# Side-chain changes in a minibinder against 5-carboxymethyl-2-hydroxymuconate isomerase

The starting design is a 75-residue minibinder that lays its second and third helices against a helical, largely acidic surface of its target, bacterial 5-carboxymethyl-2-hydroxymuconate isomerase.

Target sequence: MPHLQLDHSTTVSIKPLLELLTEEFCQIKTIDPASVKSYSRPAEHYIPGNSAPTQFIHLAVCLLEGRNPDTLQEISDRLYAIGTEYIESHAQLPVSWTLEIREMNHPTYRKSTTG

Starting design: GKPPSPAASKRYRKRAKKLEKGFSPRIRKTLRQTYAGASPETLYKQVASASAALKRLRRKLKKWAKKGGLKSKKS

Computed backbone of the complex, before any changes:
């Protein structure tokens, strides 16, 4: 049950970015598109580090553990390229852009089996 | 894995360099650093994967720009 969590301080064009990231993520062979949940969360307050950009975008890709490390690296590379190009092409202010993959613990993962 | 022949390695490096021309400097630097110790085949495959992703992005952005954001907007 992958989650794509897009945290941000920017107010422009986040929905298209989320859509593009989600579409690219769903191209990965081991991903079932029907299982993907993507959402953005605007930060109510953001305090940048000293001399840091005044804007940030952070993508957390939450995946159940157990995938091949090469697949995780592929996901990181493809989504980072998408986000980097989008931000370079559309951001009007400097943006701190970061991406990480978070693996969810398999034994504590729950899914519904009831209809 | 198995080491590729010198000829195959040269082809992979050449193909990767060609595709990298389509990347911004930041993307190019990141991929080169990530795969600095990888085989030429592995580097090529990842560069090609990123290149294909960017091509898909660029097509979608061009389509949206042509429509001026007038196609049915998904909320």
């Amino acid at each position: 049950m992958p989650h794509l969590q897009l945290d941000h301080s920017t107010t422009v064009s986040i929905k298209p970015l989320l859509e593009l990231l989600t579409e690219e993520f769903c191209q990965i062979k081991t991903i079932d598109p029907a299982s993907v949940k993507s959402y953005s969360r605007p930060a109510e307050h953001y305090i940048p580090g000293n001399s840091a950009p005044t804007q940030f975008i952070h993508l957390a890709v939450c995946l159940l553990e157990g995938r091949n490390p090469d697949t995780l690296q592929e996901i990181s590379d493809r989504l980072y390229a998408i986000g980097t190009e989008y931000i370079e092409s559309h951001a009007q202010l400097p943006v701190s852009w970061t991406l990480e993959i978070r693996e969810m613990n398999h034994p504590t993962y729950r899914k519904s089996t009831t209809g | 894995g198995k080491p590729p022949s010198p000829a195959a390695s040269k082809r992979y490096r050449k193909r990767a360099k060609k595709l990298e021309k389509g990347f911004s400097p930041r993307i190019r630097k990141t991929l080169r650093q990530t795969y600095a110790g990888a085989s030429p085949e592995t580097l090529y495959k990842q560069v090609a994967s990123a290149s294909a992703a960017l091509k898909r992005l660029r097509r979608k952005l061009k389509k949206w720009a042509k429509k001026g954001g007038l196609k049915s907007k998904k909320s």

Target residues are labelled as such below, and all others belong to the binder. Just before helix 2, S24 hydrogen-bonds to target E88, which also forms a salt bridge with R26. I27, T30, L31, T34 and Y35 follow the target helix bearing Q73, D77, Y80, A81 and T84.

On helix 3, A53 sits against target E24, R78 and I82, while L54, L57, L61 and W64 cover a patch that includes target P16, L20, A81, I82 and H90. R56, R58 and K60 form salt bridges with target E24, E85 and E23, respectively.

All structures and binding effects here are computed estimates that await experimental confirmation.

## 1. A53I/R56K/L57M

According to the structural model, A53I/R56K/L57M greatly decreases binding relative to the starting design, which serves as the reference until a variant surpasses it. No reliable bound arrangement emerges. A branched isoleucine may crowd the site of A53, or lysine may pair less well than R56 with target E24, but neither effect can be separated from L57M.

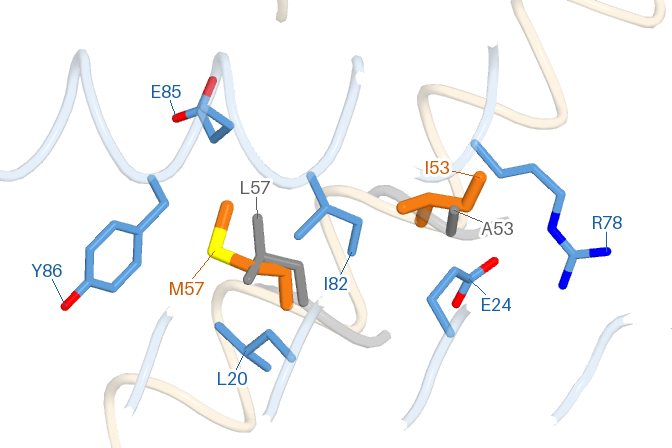
L57M and A53I near target L20, E24, R78 and I82, with old side chains in gray, new ones in orange and target residues in blue. These views use one predicted model apiece and draw its polar contacts as dashes; only those that persist from model to model count as bonds in the text.

## 2. T30N/L31I/R58Y/K60Q

The T30N/L31I/R58Y/K60Q variant is predicted to perform worse than the reference. Y58 replaces the salt bridge to target E85 with a hydrogen bond, and Q60 stays on target L20 but loses the bridge to target E23. N30 still meets target Y80, whereas I31 leaves target D77. Removing positive charge opposite an acidic surface is a plausible cost.

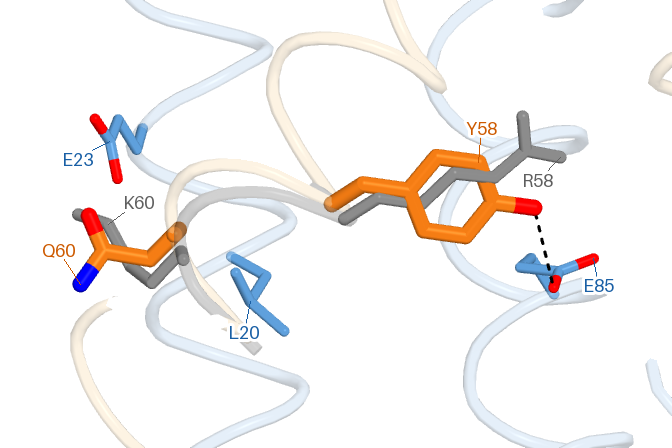
K60Q and R58Y with target L20, E23 and E85.

## 3. S49A/K60R/K71P

Introducing S49A/K60R/K71P increases predicted affinity, and this variant becomes the reference. S49 only grazes target E74 and R78, whereas A49 rests against both, and alanine also favors a helical backbone. R60 preserves the contact with target L20 and the salt bridge to target E23. Loop position 71 has no lasting contact before or after. Closer packing at position 49 may contribute, although it is not tested alone.

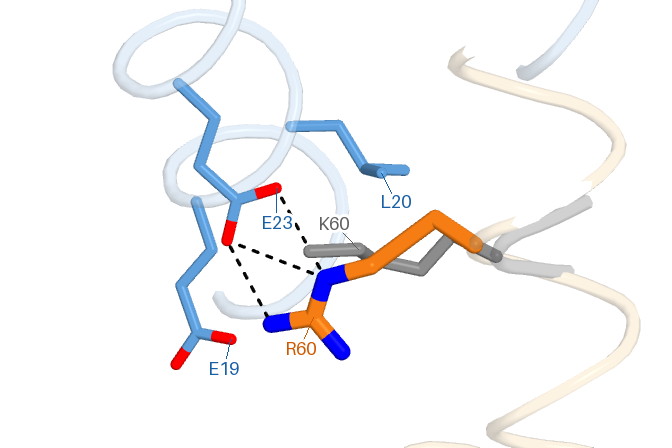
K60R with target E19, L20 and E23.

## 4. R15E/E20M/Q33K/L57A

The R15E/E20M/Q33K/L57A changes help predicted binding and are carried forward in the new reference. Only position 57 touches the target, and there alanine keeps target I82 while giving up target L20 and E85. New packing appears between Q46 and target E74, A50 and target D77, and R60 and target E23. The smaller side chain may let helix 3 settle closer, though the other changes could act through the binder's fold.

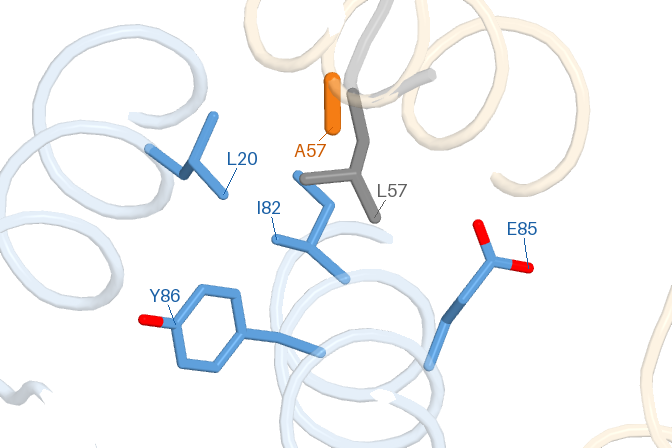
L57A with target L20, I82, E85 and Y86.

## 5. S24K/A49G/K74I

Modelling S24K/A49G/K74I suggests poorer binding than the reference. K24 lies against target E85 and E88 but lacks the serine's hydrogen bond. G49, with no methyl group, leaves target E74 and only brushes target R78, while position 74 stays off the interface. R58 also loses its packing against target E85. Glycine may both weaken local packing and loosen helix 3.

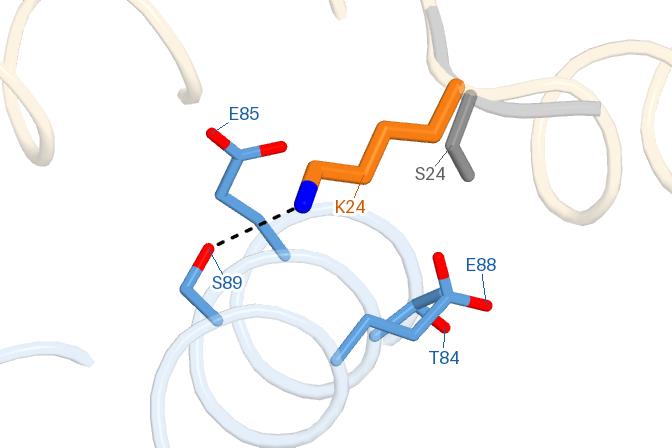
S24K with target T84, E85, E88 and S89.

## 6. S24G/Q46R/A50V/R60E

In the structural model, S24G/Q46R/A50V/R60E leaves binding about the same, so the reference is kept. G24 loses the hydrogen bond to target E88, E60 puts a negative charge beside target E23, and helix 2 sheds packing against target Q73 and D77. In exchange, R46 forms a salt bridge with target D70 and W64 hydrogen-bonds to target E19, while V50 stays on target D77. The gains and losses may cancel.

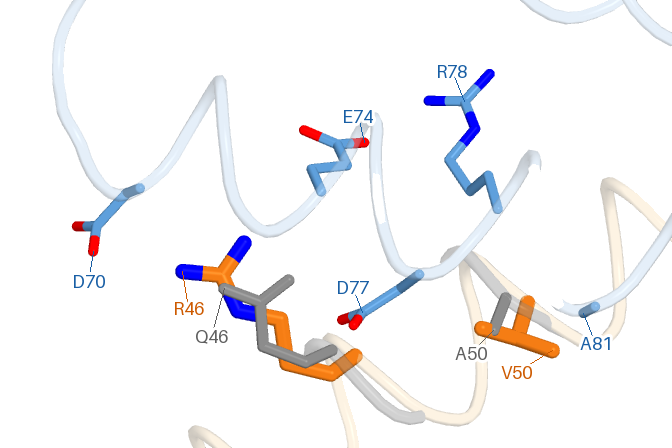
Q46R and A50V with target D70, E74 and D77.

## 7. T34F/R60Q/K74N

Against the target, T34F/R60Q/K74N is expected to perform worse than the reference. Glutamine at position 60 again retains target L20 without bridging to target E23. F34 meets target Q73 as threonine does, and N74 has no stable partner. Q46, A50 and R58 also lose packing, so the cost may extend along helix 3.

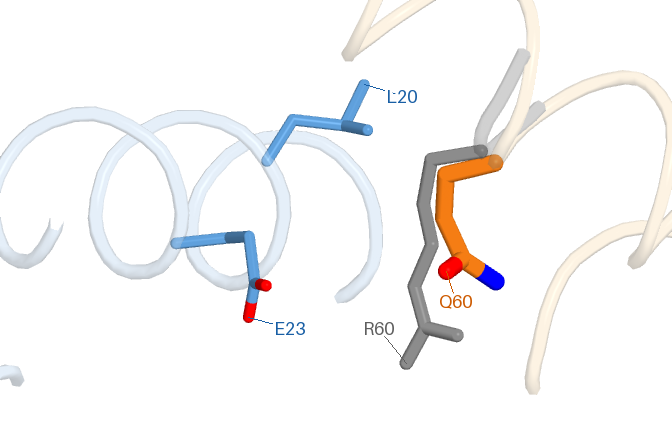
R60Q with target L20 and E23.

## 8. R26F/A53K/R56K/W64K

Introducing R26F/A53K/R56K/W64K sharply lowers predicted affinity, and the binder cannot be placed with confidence. Judging from the reference, K53 would bring a long, positive side chain up against target R78. K64 would remove the broad indole ring that covers target P16, E19 and L20. The changes at positions 26 and 56 may add to the loss.

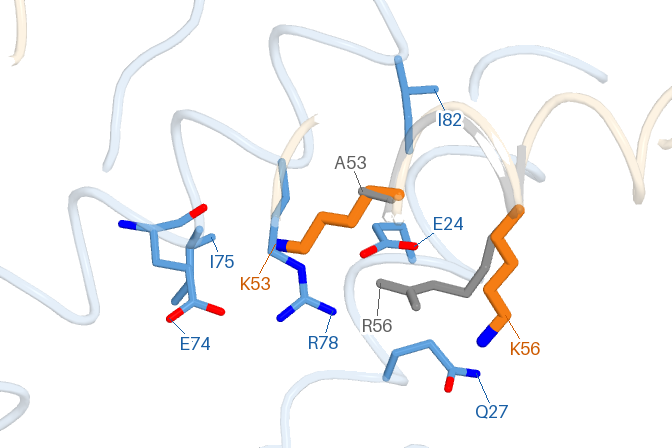
A53K and R56K near target E24, R78 and I82, with the variant laid onto the reference pose.

## 9. R26H/Y35D/R56Y

The R26H/Y35D/R56Y changes severely hurt computed binding, leaving no dependable complex. In the reference, Y35 hydrogen-bonds to target D77, which an aspartate would probably repel. Y56 cannot reproduce the salt bridge to target E24, and the shorter H26 may not reach target T84.

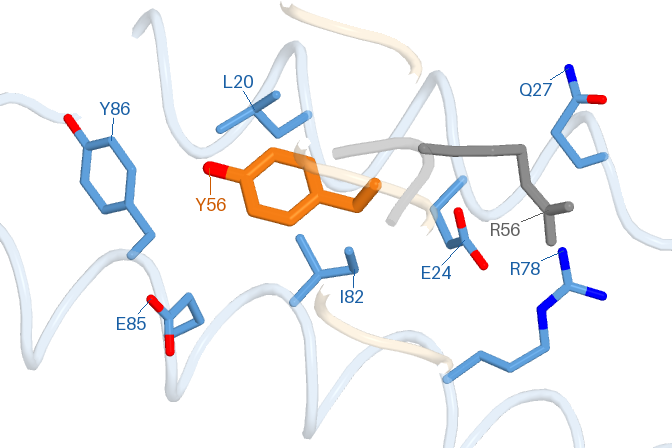
R56Y with target L20, E24, Q27 and R78.

## 10. S9N/Q46A/S72P

Modelling S9N/Q46A/S72P suggests better binding, and this variant becomes the reference. The contacts do not explain the gain. A46 gives up target E74 and only skims target D77, P72 loses a marginal contact with target H90, and position 9 remains off the interface. Y35, A49 and A50 also lose some packing. Alanine may stabilize helix 3, and proline may restrain the terminal loop.

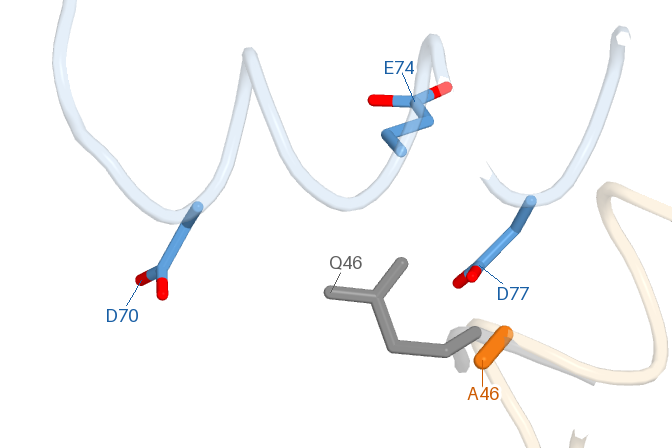
Q46A with target D70, E74 and D77.

## 11. I27K/A53Y/R58K

According to the structural model, I27K/A53Y/R58K greatly decreases binding. The binder shifts, with Y53 lying on target D77 and R78 and no longer on target E24 or I82. K27 loses the isoleucine's packing against target A81 and T84, and both S24 and R26 release target E88. K58 keeps the salt bridge to target E85, so bulk at position 53 and charge at position 27 are the likelier causes.

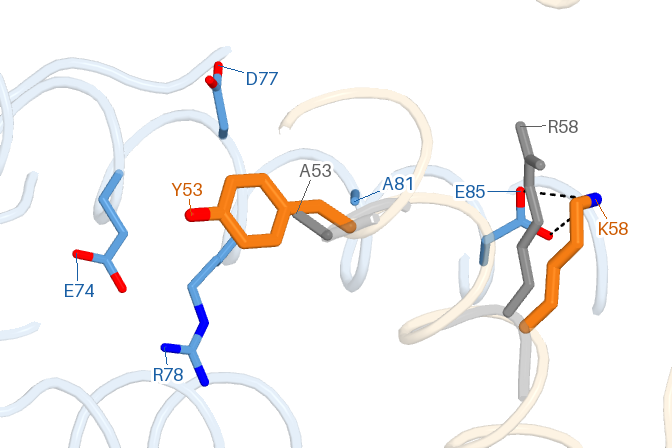
A53Y and R58K near target D77, R78 and E85, with the old binder laid onto the new pose.

## 12. A46Q/R60Y/K73Q/K74R

The A46Q/R60Y/K73Q/K74R variant is predicted to fall short of the reference. Y60 trades the salt bridge to target E23 for a hydrogen bond to target E19, and W64 comes off target L20. R74 now pairs with target E23, Q46 and A49 regain target E74, and Q73 remains free. These additions apparently do not offset the disturbance around positions 60 and 64, or the removal of alanine at position 46.

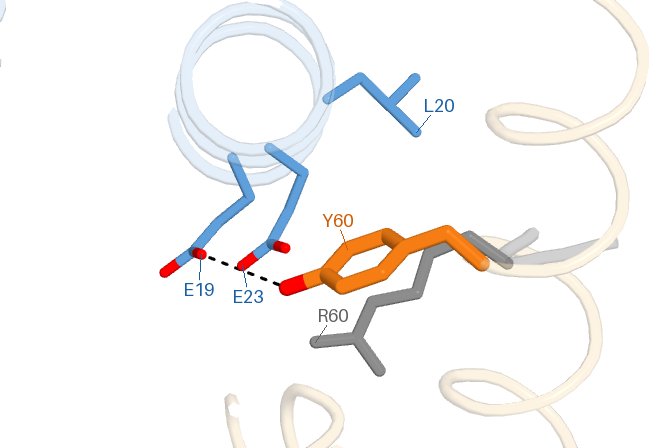
R60Y with target E19, L20 and E23.

## 13. Y35Q/L54S/A57R/P72N

Introducing Y35Q/L54S/A57R/P72N greatly reduces expected affinity, with no trustworthy placement of the binder. In the reference, L54 covers target A81, I82 and E85, and A57 also meets target I82. A small polar serine and a long charged arginine probably suit this partly nonpolar patch poorly. Y35Q also removes the ring that rests on target D77.

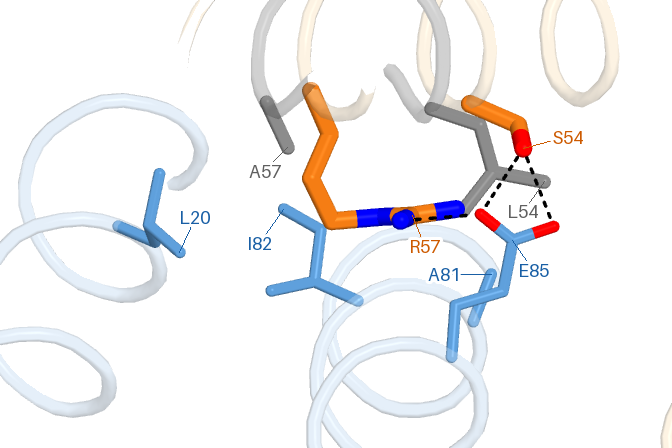
A57R and L54S with target L20, A81, I82 and E85.

## 14. T30H/A53Y/K73Y

The T30H/A53Y/K73Y changes strongly hurt predicted binding. H30 and Y53 gain hydrogen bonds to the side chain and backbone of target D77, respectively, and Y73 grazes target E19. However, position 53 loses target E24, and L31, A49 and A57 lose target D77, R78 and I82, respectively. The tyrosine at position 53 may prop the surfaces apart at its neighbors' expense.

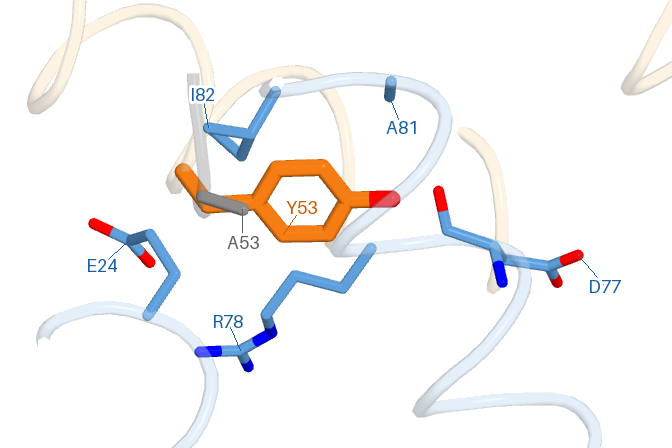
A53Y with target E24, D77, R78, A81 and I82.

## 15. T34H/A49Q/L61R/P72E

Modelling T34H/A49Q/L61R/P72E points to poorer binding. R61 keeps target L20 but loses target Y86, H34 scarcely reaches target Q73, and E72 stays unengaged. Q49 adds contact with target E74. Helix 2 gains some contacts but loses the R26 salt bridge to target E88, along with I27 packing on target A81 and L31 packing on target D77. The cost may be spread across both helices.

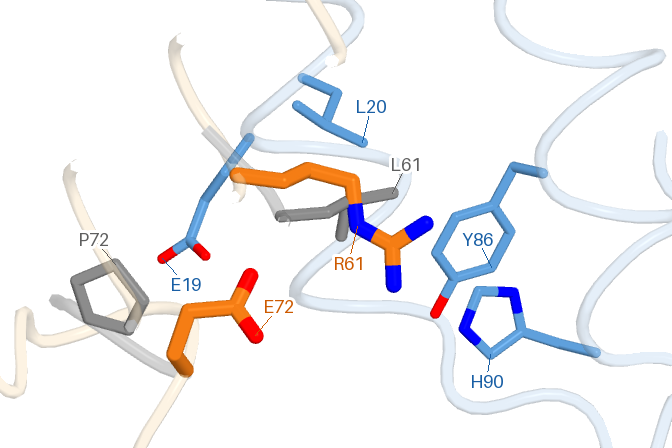
L61R and P72E with target E19, L20, Y86 and H90.

## 16. R26M/A53G/R56I/R60V

In the structural model, R26M/A53G/R56I/R60V weakens binding drastically, and no well-defined complex forms. The replaced arginines pair with target E88, E24 and E23 in the reference, which nonpolar side chains cannot do. G53 also removes the methyl group that meets target R78 and I82. Lost charge pairing and a more flexible helix could both contribute.

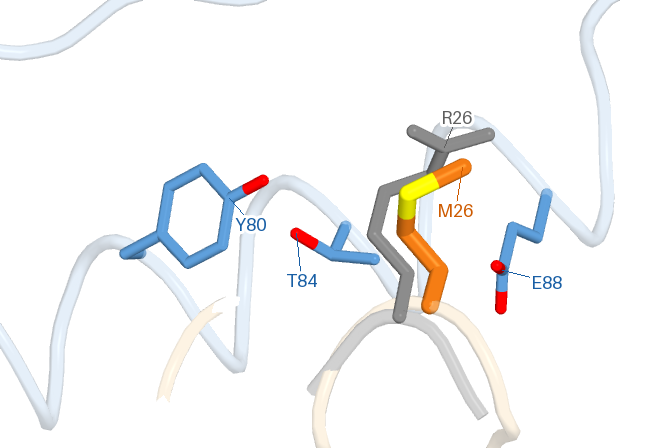
R26M with target Y80, T84 and E88.

## 17. S24N/T34N/A49E/A53I

The S24N/T34N/A49E/A53I variant is predicted to perform far worse than the reference, and its position on the target is uncertain. As in variant 1, isoleucine may be too large for position 53. E49 would sit near target R78 but also near the like-charged target E74. The asparagines may disturb contacts with target E88 and Q73.

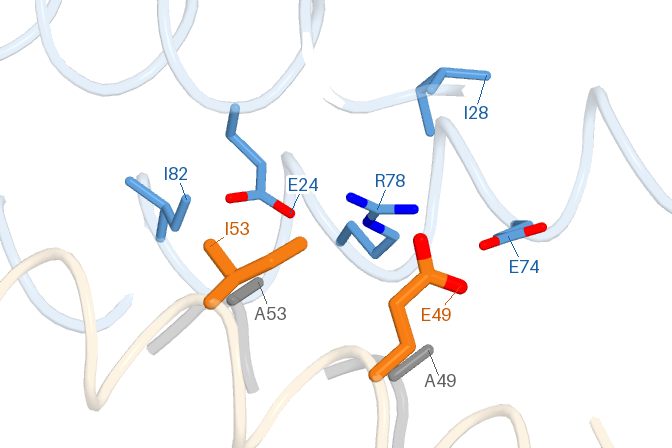
A53I and A49E near target E24, E74, R78 and I82, with the variant laid onto the reference pose.

## 18. L31M/A50I/R56I/P72S

The L31M/A50I/R56I/P72S changes greatly hurt computed binding. I56 has no lasting target contact, so the salt bridge to target E24 disappears, and M31 leaves target D77. I50 gains packing against target D77 and A81, S72 brushes target S89, and L61 and L70 reach target H90. The added packing apparently cannot replace what is lost, even with the repulsion between R56 and target R78 removed.

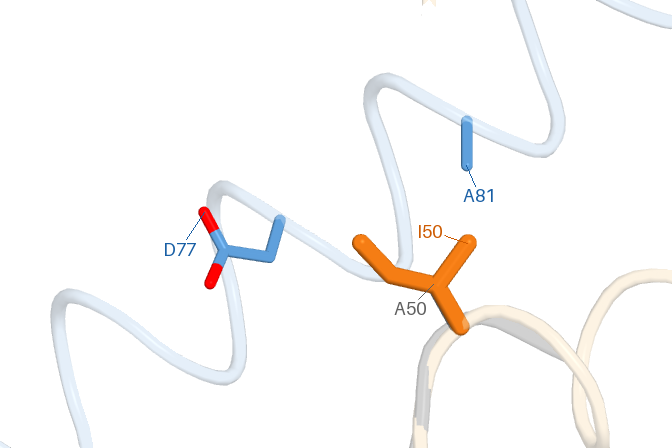
A50I with target D77 and A81.

## The final design

The best design is variant 10, which accumulates S49A/K60R/K71P, R15E/E20M/Q33K/L57A and S9N/Q46A/S72P. It is predicted to bind far better than the starting design, and its interface is modelled with confidence.

Final sequence: GKPPSPAANKRYRKEAKKLMKGFSPRIRKTLRKTYAGASPETLYKAVAAASAALKRARRRLKKWAKKGGLPPKKS

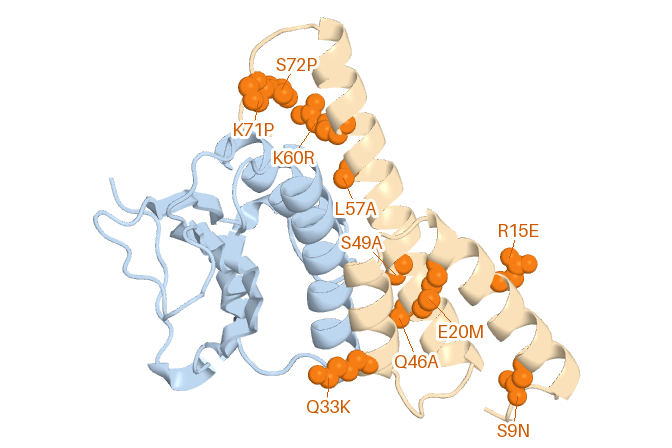
The whole final complex, with the target in pale blue, the binder in pale orange and side chains that differ from the start as orange spheres.

## What this target wants from a binder

Because every variant combines several changes, preferences at single positions are inferences. The predictions favor small side chains where helix 3 approaches target R78 and I82, with alanine at positions 49, 53 and 57. Every variant that replaces A53, whether with a larger residue or with glycine, fares far worse.

Around this center, they favor arginines facing the target's glutamates: R26, R56, R58 and R60 opposite target E88, E24, E85 and E23. All variants lacking R56 fare far worse, even those with lysine. Position 60 appears more forgiving, since a charge reversal there is tolerated in a variant that gains a salt bridge elsewhere.

They also favor keeping the nonpolar and aromatic contacts: I27 and L54 around target A81, L31 and Y35 on target D77, and L61 and W64 around target L20. Small polar residues complete the interface, with S24, T30 and T34 meeting target E88, Y80 and Q73.

The predictions argue against bulk at position 53, glycine in helix 3, polar or charged replacements for the nonpolar contacts, and uncompensated loss of salt bridges. Added contacts alone are a poor guide, since several variants gain them and still have weaker predicted binding.